# A helical minibinder for a spider DUF7041 domain

The target was a DUF7041 domain-containing protein from Araneoidea spiders, and the sequence used may represent just one domain. Its binding site was largely helical, with neighboring loops, and mixed hydrophobic and polar side chains.

Target sequence: MDETKEMMNSNEQKFEANKVRVKIPPFWEEKPEIWFFQVEAQFSIVNINQEETKFNYLVAQLHPKFIENIWVIIQSNAKNKYSCAKSRLLSTFIESEKKALKNYLLESH

Starting binder, 79 residues: SLSEEERKELRELLAELKEEMKGYDMIFDWLLENAREKMRRGEDYEDNKDLEEYVLTIRRIRRRQNRRMQRIVRERLAQ

Modelled complex:
Amino acid sequence: MDETKEMMNSNEQKFEANKVRVKIPPFWEEKPEIWFFQVEAQFSIVNINQEETKFNYLVAQLHPKFIENIWVIIQSNAKNKYSCAKSRLLSTFIESEKKALKNYLLESH
Amino acid sequence: SLSEEERKELRELLAELKEEMKGYDMIFDWLLENAREKMRRGEDYEDNKDLEEYVLTIRRIRRRQNRRMQRIVRERLAQ
Repeated sequence: MDETKEMMNSNEQKFEANKVRVKIPPFWEEKPEIWFFQVEAQFSIVNINQEETKFNYLVAQLHPKFIENIWVIIQSNAKNKYSCAKSRLLSTFIESEKKALKNYLLESH
Repeated sequence: SLSEEERKELRELLAELKEEMKGYDMIFDWLLENAREKMRRGEDYEDNKDLEEYVLTIRRIRRRQNRRMQRIVRERLAQ
């Protein structure tokens, strides 16, 4: 048994983010499908199934610039908030890719 | 030394960092109050206790990172 409190205290501070039960990285806006796969794997590992709970973990990892996009969902009484937010964020990514492709194709030399 | 255009860009970055942290704090305050209210009513206590600890941890990390970035920008502008 490890009885070194000074060492444990120092390591505990350095691994602060790893102490939490649910290990979710910051939202990966370039590859949102992969990010959601990782997040949903974590929910499965720790047995988180409720939509509202999943939604709140999602919101905690979003950059503030995405919050306006899902503010309507935050303010709603929807019973499927996580699923709605996931669909909306994935749709926003698809539209951004279409805009980027359009801008690329319209560049001329 | 920094050009005036470069100084303008750094001042804009500093303002962006401050606004970003205000956005984070608003989100975290909402999440914390929601979780704490549910715990007070005895609703899903263990899940909301876990969420509270998670949000407090993420907030601490975000605040520390944001403060570090602001300090770096301010020090560069002071040169």

Binder helix 1 lay against target Asn56, Val59, Ala60, His63 and Pro64, while helix 2 met target Val20, Tyr57 and Gln61. All structures and binding effects described here were computed, not measured. Every mutation was in the binder, and each variant was compared with its parent, the best design up to that point.

## The two helices at the target face

The first variant combined Thr57→Val and Met69→Ala on helix 2. Thr57 had rested against target Val20, while Met69 had no stable contact. Computed binding went up, and this variant became the parent. Val57 packed against target Lys19, and Ala69 stayed out of the interface. Replacing a hydroxyl with a methyl may have suited the nonpolar stem of the lysine, but neither mutation was tested alone.

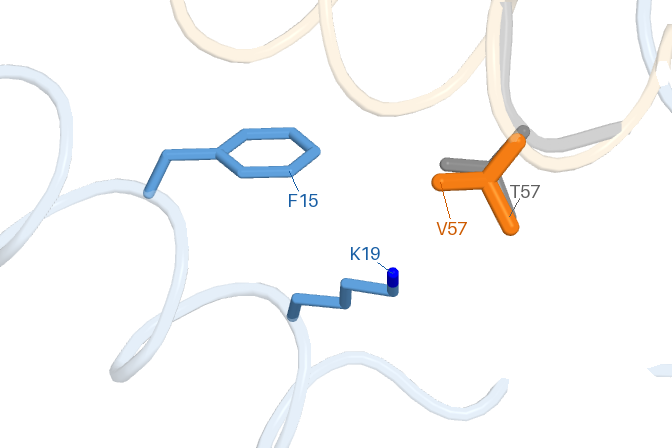
Thr57→Val near target Phe15 and Lys19, with the old side chain in gray, the new one in orange and target residues in blue. Only one of the repeated predictions is pictured each time, with dashes for its possible hydrogen bonds; the text counts only contacts that most of the models share.

Asn34→Lys on helix 1 came with Arg62→Phe on helix 2. Asn34 had grazed target Glu52 and Asn56, and Arg62 had hydrogen-bonded to target Gln61. The pair was predicted to weaken binding greatly. Lys34 only brushed Glu52, and Phe62 found no lasting partner. New packing elsewhere, on target Val22 and Ala60, did not compensate. The lost hydrogen bond was a plausible cause, though the lysine may have contributed.

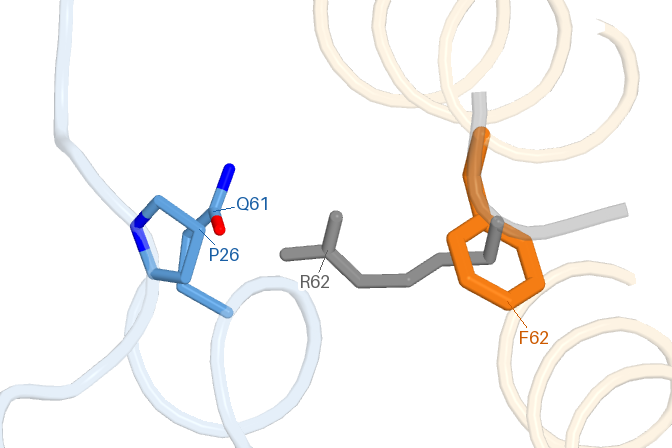
Arg62→Phe with target Pro26 and Gln61.

Leu31→Ala was paired with Glu53→Lys. Leu31, on helix 1, had nestled against target Asn56, Val59 and Ala60, whereas Glu53, on helix 2, had no regular partner. This variant underperformed badly in silico. Ala31 lost those contacts, binder Trp30 picked up packing on target Phe55, Asn56 and Val59, and Lys53 skimmed target Lys19. Alanine was probably too short to cover the patch, although bringing two positive charges together could also have hurt.

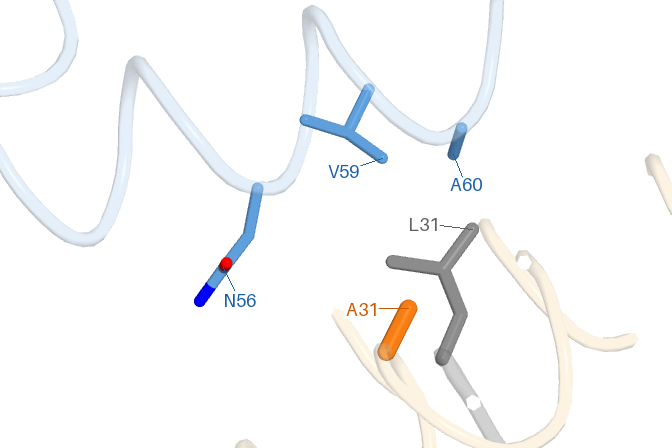
Leu31→Ala with target Asn56, Val59 and Ala60.

## The rim and nearby surface

Glu46→Asp shortened a helix 2 residue that had no consistent contact with the target. Computed binding held level, so the parent was retained. Asp46 also stayed clear of the target and preserved the charge.

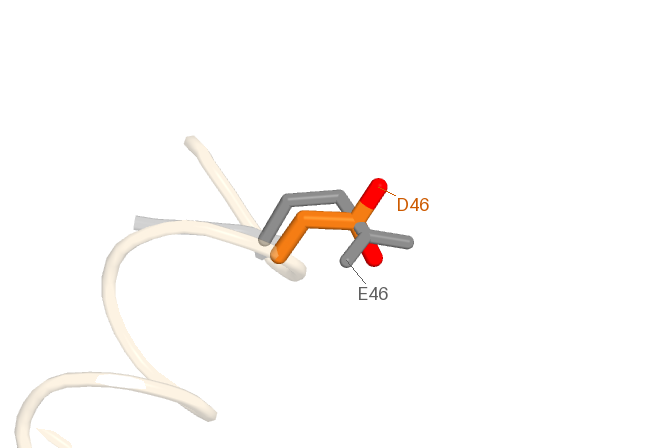
Glu46→Asp, with no target residue close enough to draw.

Trp30→His altered a helix 1 residue that leaned on target Ile74. The variant performed much like the parent in silico and was not kept. His30 still reached Ile74, suggesting that a smaller, more polar ring was enough there.

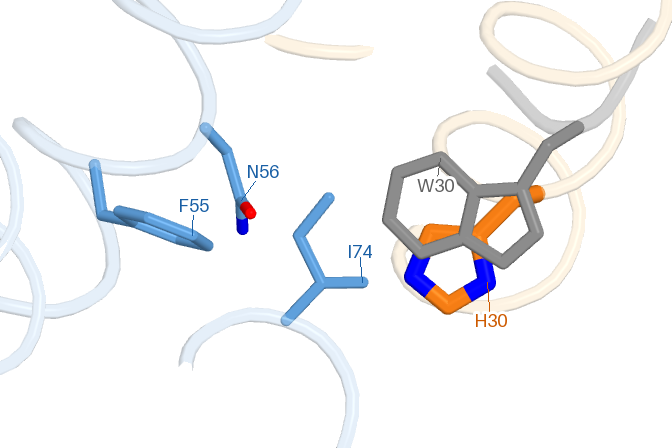
Trp30→His with target Phe55, Asn56 and Ile74.

Lys18→Arg exchanged positive side chains at a helix 1 position with no steady hold on the target. No predicted gain or loss followed, and Arg18 was equally uninvolved.

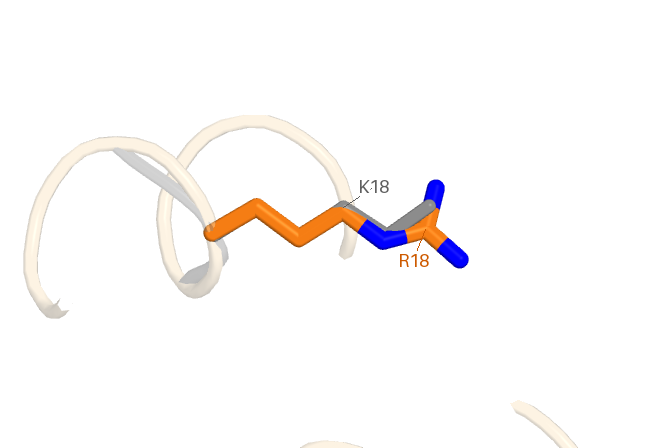
Lys18→Arg, with no target residue within drawing range.

Glu53→Asp and Val55→Ile were made together on helix 2. Glu53 had lacked a stable partner, and Val55 had just reached target Ala60. Computed binding was essentially unchanged. Asp53 grazed target Val20, Ile55 remained marginal at Ala60, and binder Arg60 formed a salt bridge with target Glu16. The added ion pair brought no evident benefit, and neither mutation was retained.

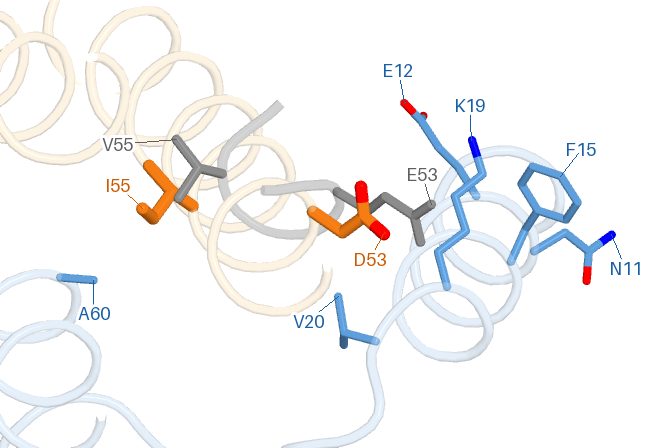
Glu53→Asp and Val55→Ile near target Phe15, Lys19, Val20 and Ala60.

## Around target Tyr57, Ala60 and Gln61

Leu31→Met and Tyr54→Ile changed a residue on each helix. Leu31 had covered target Asn56, Val59 and Ala60, while Tyr54 had packed against target Tyr57, Ala60 and Gln61 and hydrogen-bonded to Gln61. The result was a large predicted loss. No reliable pose emerged, so new contacts could not be assigned. Both replacements were hydrophobic, hinting that shape mattered, but their effects could not be separated.

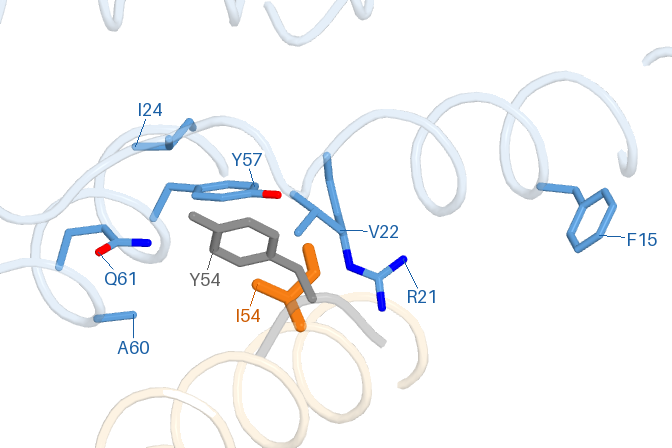
Tyr54→Ile with target Val22, Ile24, Tyr57, Ala60 and Gln61.

Asp47→Asn removed a charge from a helix 2 residue that lightly touched target Gln50 and Thr53. The variant matched the parent in silico without replacing it. Asn47 made only glancing contact with target Arg21, so the charge appeared dispensable.

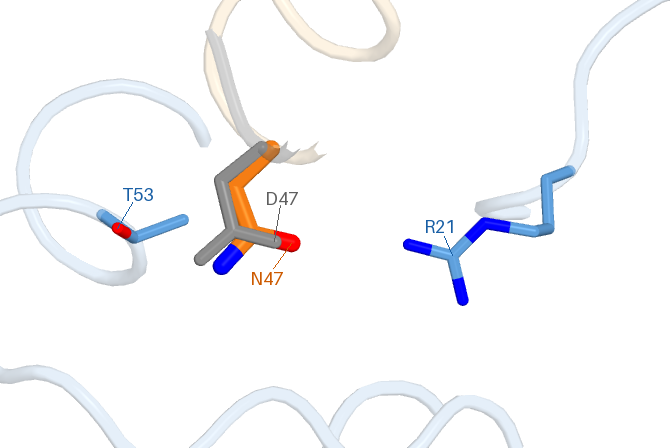
Asp47→Asn with target Arg21 and Thr53.

Tyr54→Leu, made alone, replaced the ring that lay against target Tyr57, Ala60 and Gln61, along with its hydrogen-bonding hydroxyl. Computed binding went down. Leu54 packed on target Val20 and Tyr57 but no longer engaged Ala60 or Gln61. A branched aliphatic side chain probably could not span the surface that a flat ring covered.

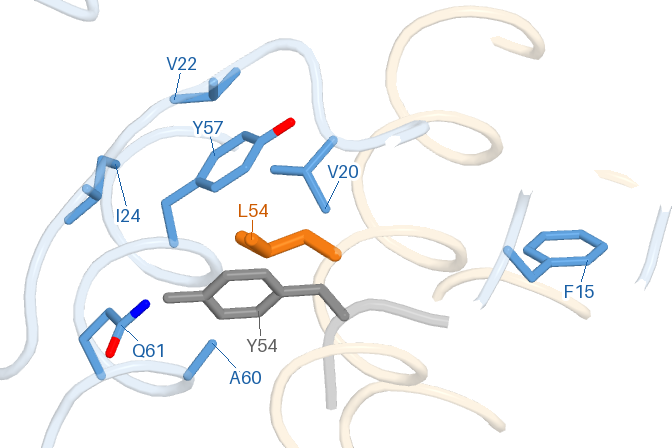
Tyr54→Leu with target Val20, Tyr57, Ala60 and Gln61.

Arg62→Trp changed only the residue that hydrogen-bonded to target Gln61 from farther along helix 2. It was predicted to impair binding. Trp62 settled against target Pro26 and gave up the hydrogen bond. As with phenylalanine earlier, an aromatic ring seemed a poor substitute for the long, flexible, charged donor.

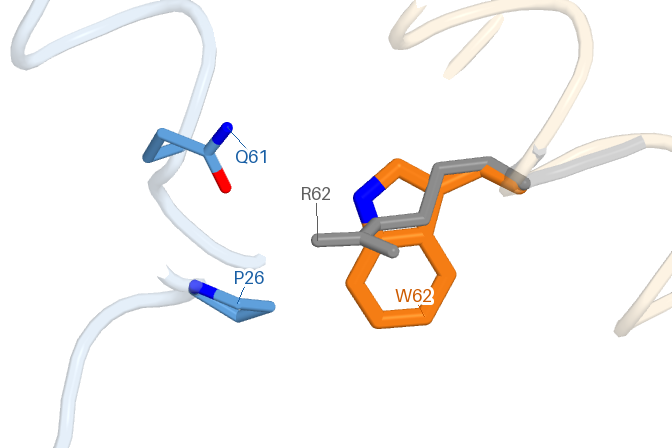
Arg62→Trp with target Pro26 and Gln61.

Leu31→Phe was combined with Asp47→Pro. Leu31 had fitted against target Asn56, Val59 and Ala60, and Asp47 had skirted target Gln50 and Thr53. Computed binding fell sharply, and the binder could not be placed with confidence. Phenylalanine may have crowded the patch, or proline, which lacks a backbone NH, may have disturbed helix 2.

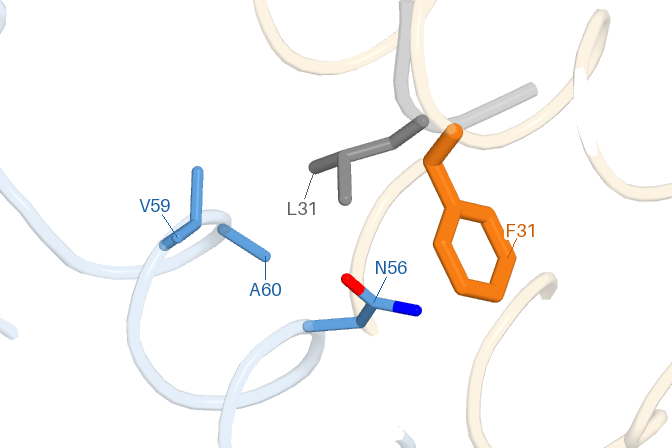
Leu31→Phe with target Asn56, Val59 and Ala60.

## Polar and nonpolar contacts along both helices

Asn34→Tyr was tried with Arg60→Ala. Asn34 had been in slight contact with target Glu52 and Asn56, and binder Arg60 had no persistent partner. The predicted effect was neutral, and the parent stayed. Tyr34 packed against Glu52 and hydrogen-bonded to it, binder Lys38 lost its salt bridge to that glutamate, and the new alanine brushed target Glu12. One interaction with Glu52 had apparently been traded for another.

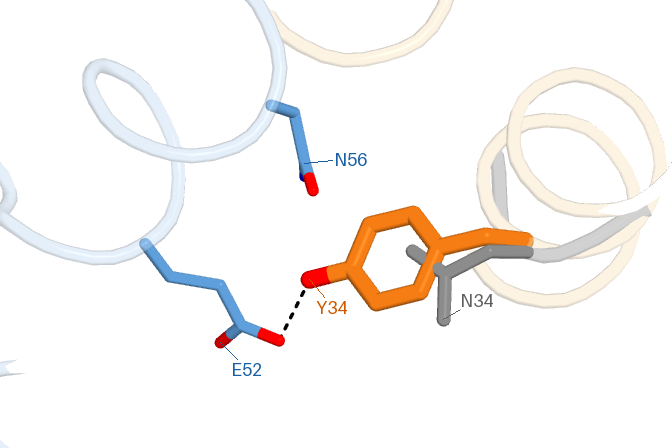
Asn34→Tyr with target Glu52 and Asn56.

Glu20→Leu replaced a helix 1 residue that both packed against and hydrogen-bonded to target His63. Computed binding stayed about the same, and the mutation was not adopted. Leu20 lay against target His63 and Pro64, while binder Asp44 gained a hydrogen bond to target Gln50. These contacts may have offset the lost polar one.

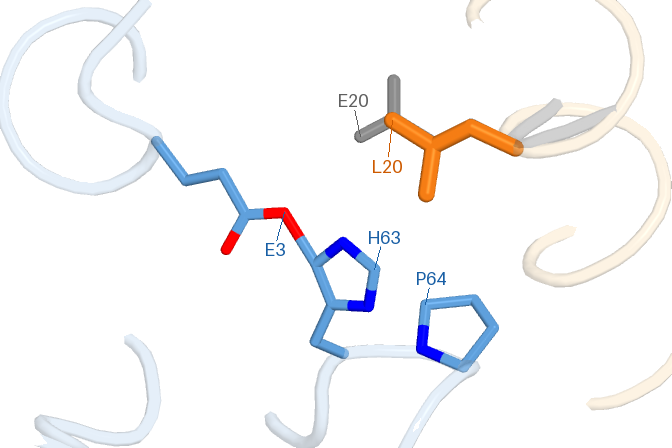
Glu20→Leu with target Glu3, His63 and Pro64.

Tyr54→Phe removed the hydroxyl from the residue that covered target Tyr57, Ala60 and Gln61 and hydrogen-bonded to Gln61. This variant outperformed the parent in silico and took its place. Phe54 kept the packing and extended it to target Val20 and Ile24, while binder Ile58 came to rest on Gln61. Taken with the leucine result, this suggested that the ring was the valuable part, and that it fitted the hydrophobic surroundings better without a hydroxyl.

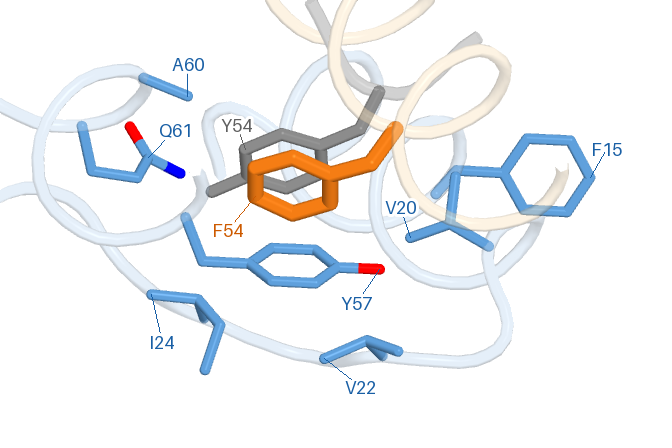
Tyr54→Phe with target Val20, Ile24, Tyr57, Ala60 and Gln61.

Ile27→Asn, made on the new parent, changed the helix 1 residue that packed against target Ile67. It was predicted to weaken binding severely, and no dependable pose was found. An amide facing a hydrophobic surface would shed water without gaining hydrogen-bond partners, which was the likely problem.

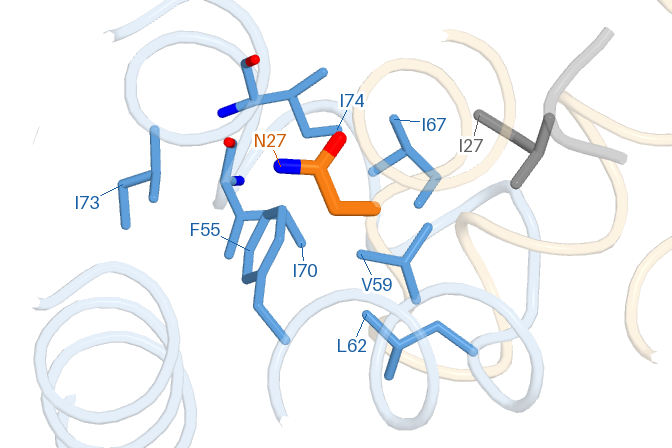
Ile27→Asn with target Val59, Leu62, Ile67 and Ile70.

Arg64→Leu replaced a helix 2 residue that, in this parent, formed salt bridges with target Glu12 and Glu16. Computed binding hardly moved, and arginine was retained. Leu64 only grazed target Gln13. The salt bridges may have contributed little because water competed for the charged groups.

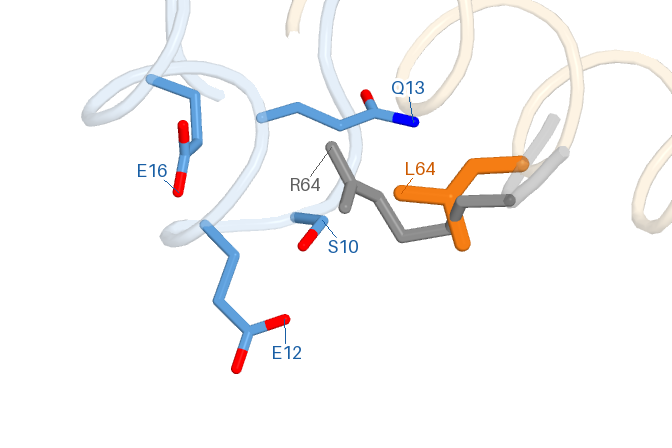
Arg64→Leu with target Glu12, Gln13 and Glu16.

Lys38→Arg on helix 1 accompanied Ile58→Val on helix 2. Lys38 had formed a salt bridge with target Glu52, and Ile58 had leaned on target Gln61. In silico, the variant was on a par with the parent. Arg38 packed against Glu52 without the salt bridge, Val58 still met Gln61, and binder Arg64 lost its pairing with target Glu12. These ion pairs again seemed to carry little weight.

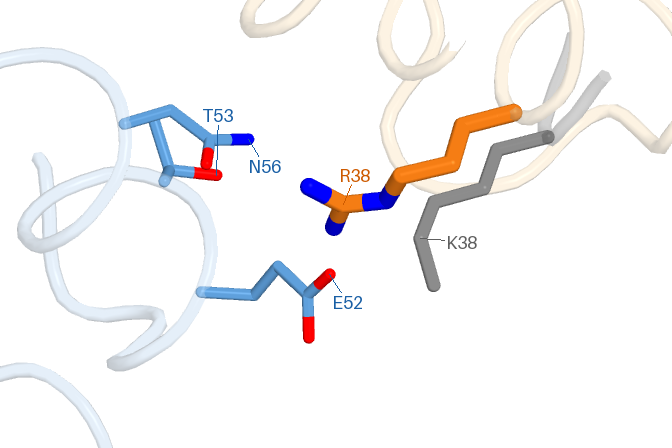
Lys38→Arg with target Glu52, Thr53 and Asn56.

## The whole interface

The best design carried Thr57→Val, Met69→Ala and Tyr54→Phe. It far outperformed the starting binder in silico, and its interface was predicted with confidence.

Final binder: SLSEEERKELRELLAELKEEMKGYDMIFDWLLENAREKMRRGEDYEDNKDLEEFVLVIRRIRRRQNRRAQRIVRERLAQ

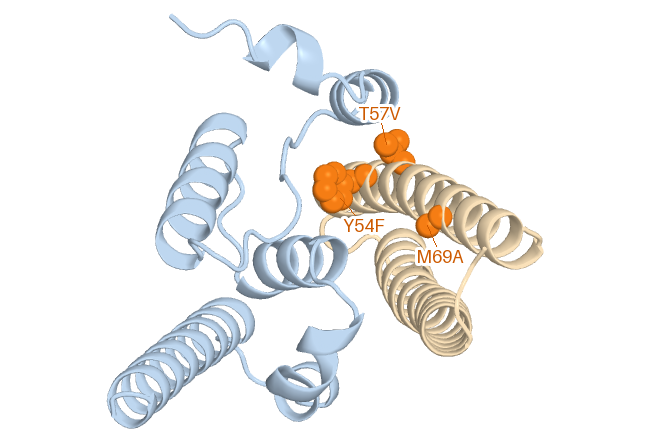
The final complex, with the target in pale blue, the binder in pale orange and side chains that differ from the start as orange spheres.

The predictions favored well-fitted hydrophobic packing from both helices. Binder position 54 did best with phenylalanine, which spanned target Val20, Ile24, Tyr57, Ala60 and Gln61; tyrosine did less well, and leucine worse still. Position 27 called for a nonpolar side chain such as isoleucine against target Ile67. Leucine was the safest choice at position 31, over target Asn56, Val59 and Ala60, although every unsuccessful replacement there came with a second mutation. Valine at 57, which finally lay against target Glu16 and Val20, was favored together with alanine at 69.

Among polar contacts, the predictions most clearly favored binder Arg62 reaching target Gln61. Binder positions 20, 30, 34, 38 and 64 tolerated the substitutions tried, and salt bridges to target Glu12, Glu16 and Glu52 appeared optional. The changes to avoid, on this computed evidence, were a polar residue at binder position 27, loss of the ring at 54, an aromatic residue at 62 and, less certainly, reshaping the side chain at 31.